# Nanobody design against an ecdysozoan peptidylprolyl isomerase

The site on this peptidylprolyl isomerase from Ecdysozoa mixes aromatic and aliphatic side chains with charged groups and exposed loop backbone. The chemical problem for a binder is to cover the greasy surface without leaving polar atoms buried and unpaired. All structures and outcomes here come from computational prediction, and none has been tested experimentally.

Target sequence: MSVEIETMSEGDKSTFPKDGQKVSCHYVLTLQNGKKVDSSRDRGRPFQFTMGKNEVIKGWENGLARMSVGQRAKVTIQPDMGYGSHGVPGCIPPNSVLTFDIELLRVD

Starting nanobody (VHH): EVQLVESGGGQVETGGSLRLSCQASGSFFSILNMAWFRQRPGKEREFVATIKWRDGSTTYGSSVKGRFTISRDNAKSTVYLQMNSLKPEDTAVYYCYAATPIGSSWGQGTQVTVSS

Numbering runs sequentially along each chain rather than following an antibody scheme. Each candidate is built from, and compared with, the incumbent, the best design up to that point. The first incumbent is the starting nanobody, which the prediction cannot place reliably on the target.

## 1. Y97F/T100R/G103F

The candidate with Y97F/T100R/G103F ranks lower than the incumbent. These CDR3 replacements remove a tyrosine hydroxyl, add a positive charge and put a ring where glycine allowed flexibility. The binder's position is uncertain both before and after, so contacts cannot explain the drop.

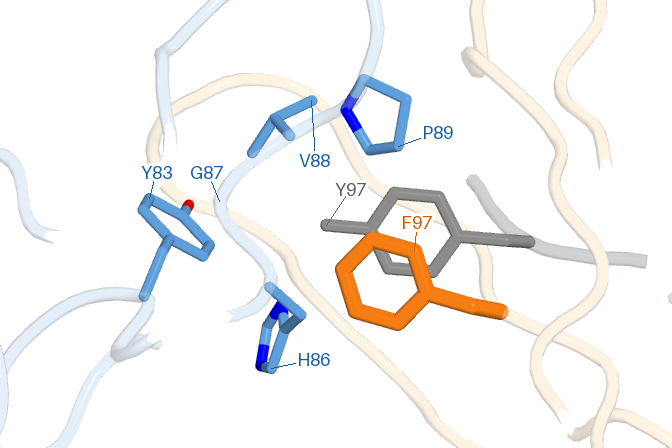
Y97F is shown with target Tyr83, His86, Val88 and Pro89, with the old side chain gray, the new one orange and target residues blue. Here and below, any dashes link polar atoms that lie close in one sampled model; the text counts only contacts that most of the models share.

## 2. F29L/A99I/T100S/G103N

With F29L/A99I/T100S/G103N, predicted affinity decreases. CDR1 trades an aromatic ring for leucine, while CDR3 gains bulk at 99, loses a methyl group at 100 and acquires an amide at 103. No dependable binding arrangement emerges.

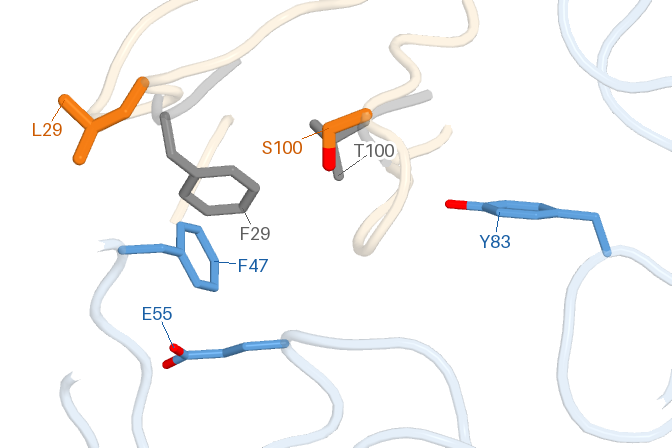
F29L and T100S are drawn with target Phe47, Glu55 and Tyr83.

## 3. F29V/S30N/K52R

F29V/S30N/K52R comes out about level with the incumbent, which stays in place. CDR1 receives a smaller hydrophobic residue and a larger polar one, and CDR2 keeps its positive charge as arginine. The binder's placement remains unresolved.

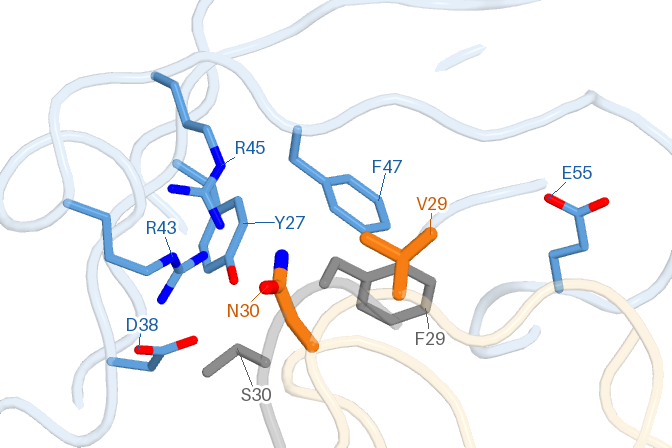
F29V and S30N appear with target Tyr27, Asp38, Arg43 and Phe47.

## 4. F29M/N33F/G103W

F29M/N33F/G103W is inferior by the score. Flexible methionine replaces a CDR1 ring, and large aromatics arrive at 33 in CDR1 and 103 in CDR3. The added hydrophobic surface does not produce a well-defined complex.

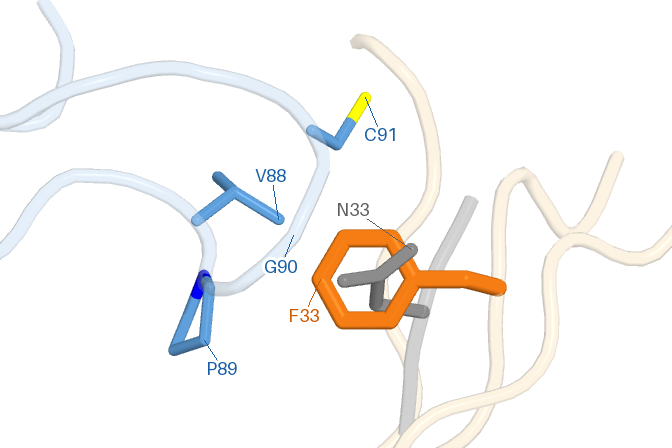
N33F is shown with target Val88, Pro89, Gly90 and Cys91.

## 5. S30F/T100D/P101L

The combination S30F/T100D/P101L comes out behind in the prediction. It adds a ring to CDR1, and in CDR3 introduces a negative charge and lifts proline's backbone restraint. With the geometry still in doubt, the loss cannot be traced to any one replacement.

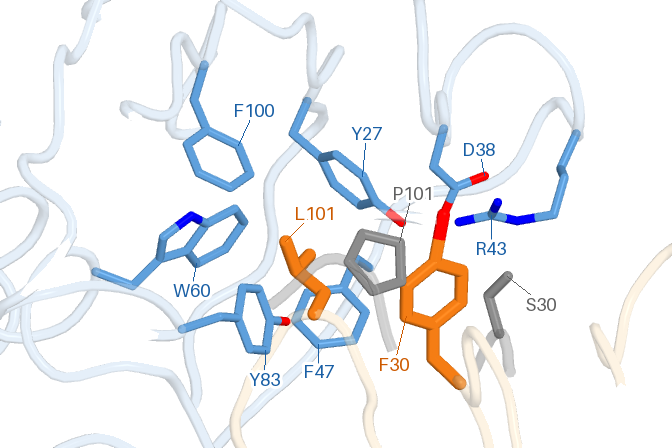
P101L and S30F are drawn with target Tyr27, Asp38, Arg43, Trp60 and Tyr83.

## 6. N33W

N33W alone lowers predicted affinity. This exchange of a small amide for a bulky indole in CDR1 is isolated, so the penalty belongs to it, although the model offers no trustworthy contacts to say why.

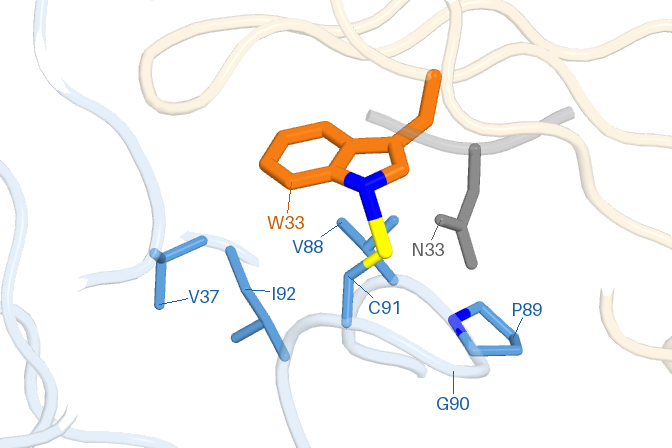
N33W is shown with target Val37 and the stretch from Val88 to Ile92.

## 7. F29L/N33H/R54Q/I102L

F29L/N33H/R54Q/I102L ranks below the incumbent. CDR1 loses a phenyl ring and gains an imidazole, CDR2 loses a positive charge, and position 102 in CDR3 changes shape while staying aliphatic. The interface is again too uncertain to interpret.

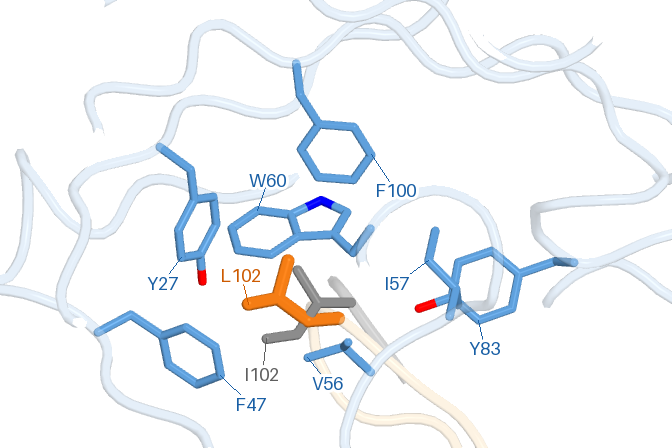
I102L appears with target Tyr27, Phe47, Val56, Ile57 and Trp60.

## 8. P101W/I102Y/G103I

Predicted affinity decreases with P101W/I102Y/G103I. The middle of CDR3 becomes a run of bulky, largely hydrophobic residues. Such groups can in principle pair with an aromatic site, but this candidate finds no clear way to sit on the target.

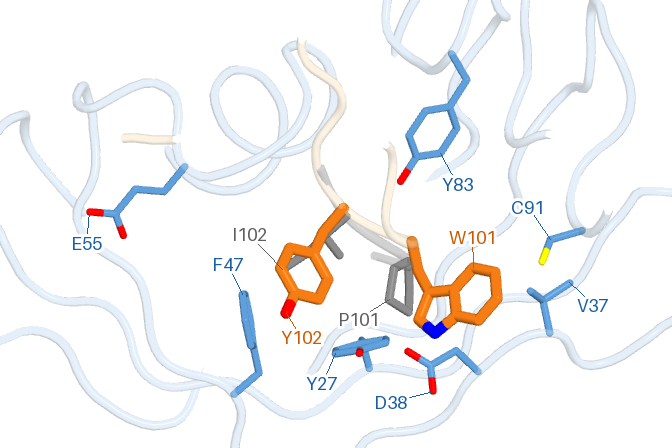
I102Y and P101W are drawn with target Tyr27, Asp38, Phe47 and Tyr83.

## 9. N33D

By the score, N33D is inferior to the incumbent. Aspartate keeps the size of the CDR1 asparagine but adds a charge and gives up its side-chain hydrogen-bond donor. Since tryptophan also loses here, the amide itself may be useful, though neither model is firm enough to confirm this.

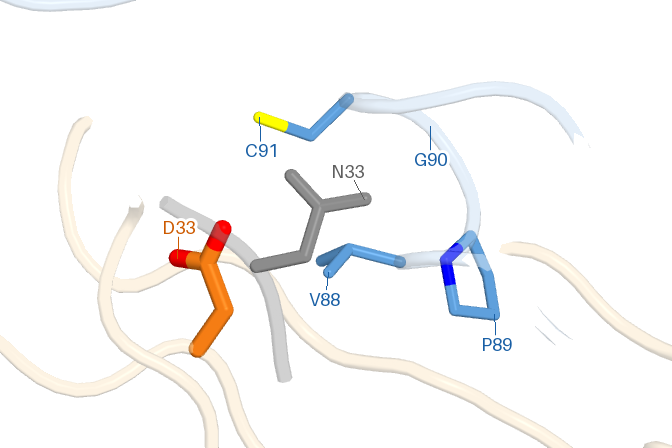
N33D is shown with target Val88, Pro89, Gly90 and Cys91.

## 10. L32F/Y97R/I102L

L32F/Y97R/I102L falls behind in the prediction. CDR1 gains a ring, the tyrosine at the base of CDR3 becomes a flexible cation, and the branch point of side chain 102 moves outward. The complex remains poorly defined and supplies no explanation.

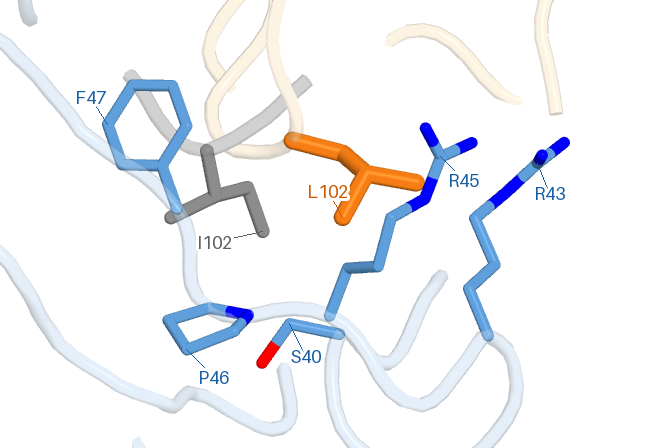
I102L is drawn with target Ser40, Arg43, Arg45 and Phe47, with the old binder superimposed on the new pose.

## 11. A99I/I102M/G103Y/S104T

The candidate carrying A99I/I102M/G103Y/S104T ranks lower. All the replacements lie in CDR3, enlarging positions 99, 103 and 104 and making 102 unbranched. The bulkier loop has no reliable contacts to compare.

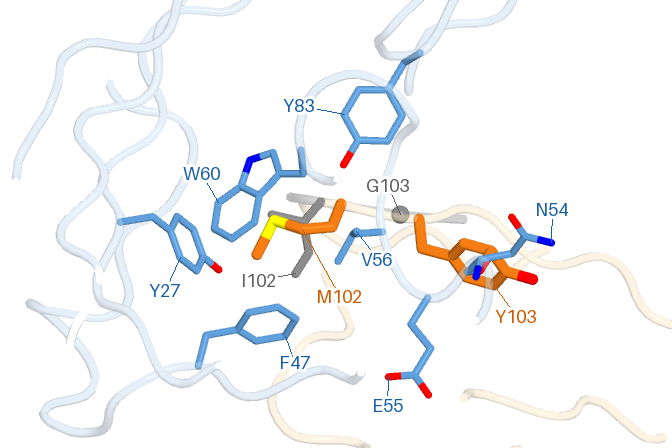
I102M and G103Y appear with target Tyr27, Phe47, Glu55, Trp60 and Tyr83.

## 12. I102W

I102W decreases predicted affinity. The largest aromatic side chain takes the place of isoleucine in the middle of CDR3, and the binder's position stays unsettled. Extra hydrophobic area here is apparently not enough to anchor the loop.

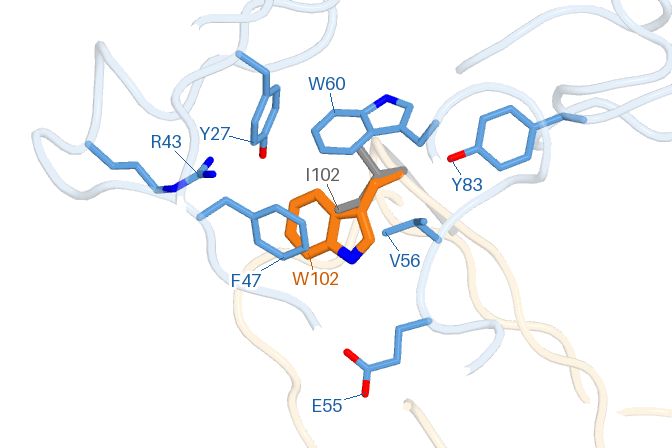
I102W is shown with target Tyr27, Phe47, Val56, Trp60 and Tyr83.

## 13. K52R/P101S/I102T/G103R

With K52R/P101S/I102T/G103R, predicted affinity increases greatly, and this candidate becomes the incumbent. Where the previous residues had no definable partners, CDR3 now sits in the target's aromatic pocket.

Binder Ser101 lies against target Tyr27 and Asp38 and hydrogen-bonds to the latter. Binder Thr102 nestles among target Tyr27, Phe47, Val56 and Trp60, and forms a backbone-to-backbone hydrogen bond with Ile57. Binder Arg103 runs along target Asn54, Glu55 and Val56, hydrogen-bonding to the Asn54 backbone. The main chain of each of these binder residues also hydrogen-bonds to target Tyr83.

A plausible reading is that small side chains at 101 and 102 let the loop approach closely enough for its backbone to pair with the target. In CDR2, Arg52 touches target Cys91 but lies near the like-charged Lys35. K52R brought no gain as part of candidate 3, which points toward CDR3, although no single replacement can be credited.

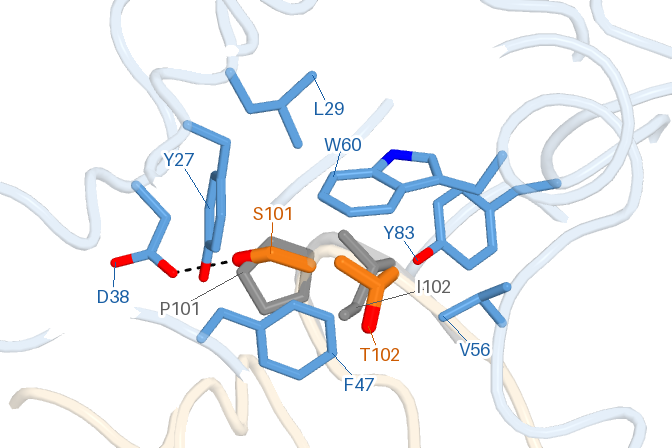
I102T and P101S are drawn with target Tyr27, Asp38, Phe47, Val56, Trp60 and Tyr83.

## 14. A99G

A99G ranks higher and is carried forward in the new incumbent. In CDR3, Ala99 rests against target Val88, whereas glycine only grazes it. Binder Tyr97 now meets Val88, and binder Arg103 loses its contact with target Val56.

Removing the methyl group may let Tyr97 move in, or glycine's backbone freedom may ease the loop's fit. Both readings are compatible with the lower-ranked candidates containing A99I, though those carry other changes too.

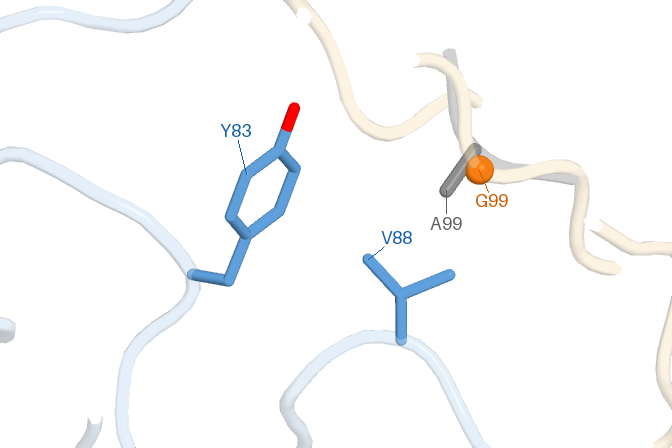
A99G is shown with target Tyr83 and Val88.

## 15. S101I

S101I comes out far behind in the prediction, so serine stays. Isoleucine keeps the contact with target Tyr27 and the backbone hydrogen bond to Tyr83, and it reaches target Phe47 and Phe100. It cannot, however, make serine's hydrogen bond to target Asp38.

The surroundings shift as well. Binder Leu32 moves against target Asp38, binder Thr102 touches target Glu55, and binder Arg52 comes close to the positive target Lys35. Binder Phe29 leaves target Ser40 and Arg43, and binder Glu1 moves away from the negative target Glu55.

The likeliest cause of the loss is that the Asp38 carboxylate is deprived of its polar partner, a cost that added hydrophobic contact does not repay. Leucine and tryptophan at 101, also present in losing candidates, likewise lack serine's small hydroxyl side chain.

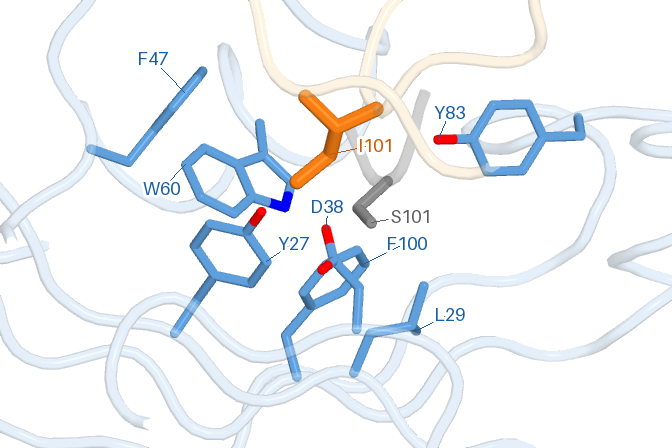
S101I appears with target Tyr27, Asp38, Phe47, Tyr83 and Phe100.

## 16. I31S/L32Y/S104E

I31S/L32Y/S104E is superior by the score and replaces the incumbent. In CDR3, Glu104 keeps serine's contact with target Tyr83 and adds a hydrogen bond to target His86, a natural partner for a carboxylate on a longer side chain.

In CDR1, position 31 has no lasting target contact before or after. Leu32 lies against target Val37, Val88, Cys91 and Ile92, but Tyr32 holds none of these contacts, and binder Phe29 loses its contacts with target Ser40 and Arg43. Meanwhile binder Ala35 meets target Pro89, binder Ser101 gains a hydrogen bond to target Tyr27, and binder Arg103 reaches target Phe47.

The gain may reflect a better-seated CDR3 outweighing the lost CDR1 contacts, but the replacements arrive together and their shares are unknown.

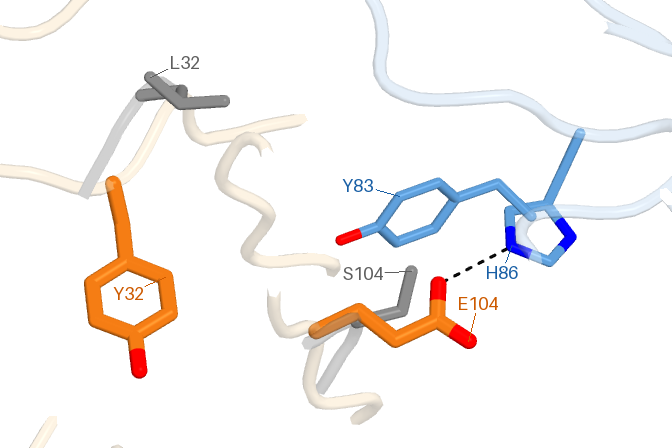
L32Y and S104E are drawn with target Tyr83 and His86, with the old binder superimposed on the new pose.

## The resulting design and what the target favors

Candidate 16 is the best design overall, ranking far above the start with a confidently predicted interface. It carries I31S/L32Y/K52R/A99G/P101S/I102T/G103R/S104E.

Final sequence: EVQLVESGGGQVETGGSLRLSCQASGSFFSSYNMAWFRQRPGKEREFVATIRWRDGSTTYGSSVKGRFTISRDNAKSTVYLQMNSLKPEDTAVYYCYAGTSTRESWGQGTQVTVSS

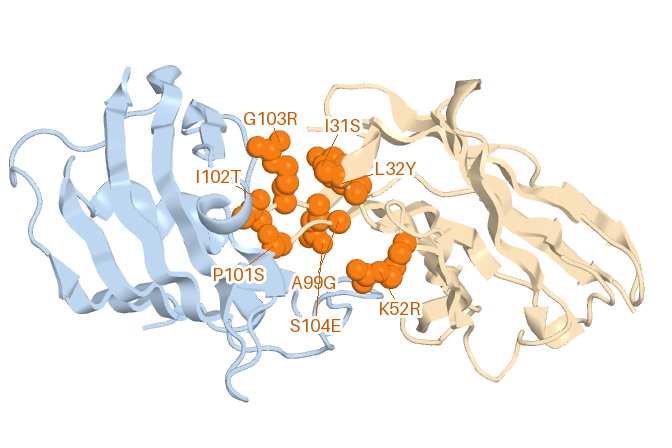
The whole final complex is shown with the target pale blue, the binder pale orange and side chains that differ from the start as orange spheres.

The predictions favor an interface centered on CDR3. Binder position 101 calls for a small hydroxyl side chain that can hydrogen-bond to target Asp38 and Tyr27. At 102, compact threonine fits among target Tyr27, Phe47, Trp60 and Phe100 while its backbone pairs with Ile57. Arginine at 103 offers a long donor that reaches the target backbone at Glu55, and glutamate at 104 pairs with target His86. The binder's main chain at 100, 102 and 103 hydrogen-bonds to target Tyr83, and glycine is preferred to alanine at 99. Of these choices, only those at 99 and 101 are supported by single replacements.

A second patch holds the target loop from His86 to Pro89, mainly with hydrophobic and aromatic side chains inherited from the start. Binder Ala35, Phe37, Phe47, Thr50 and Tyr97 surround target Pro89, while binder Phe37, Tyr97 and Trp106 meet target His86. Binder Tyr97 and Asn33 hydrogen-bond to the target backbone at Gly87 and Pro89, respectively.

The predictions argue against isoleucine at 101 and, in the starting background, against tryptophan at 102 and tryptophan or aspartate at 33. More broadly, they give no support to loading CDR3 with bulky hydrophobic residues. Despite its aromatic lining, this pocket is modelled as favoring small side chains that fit closely and satisfy its polar groups.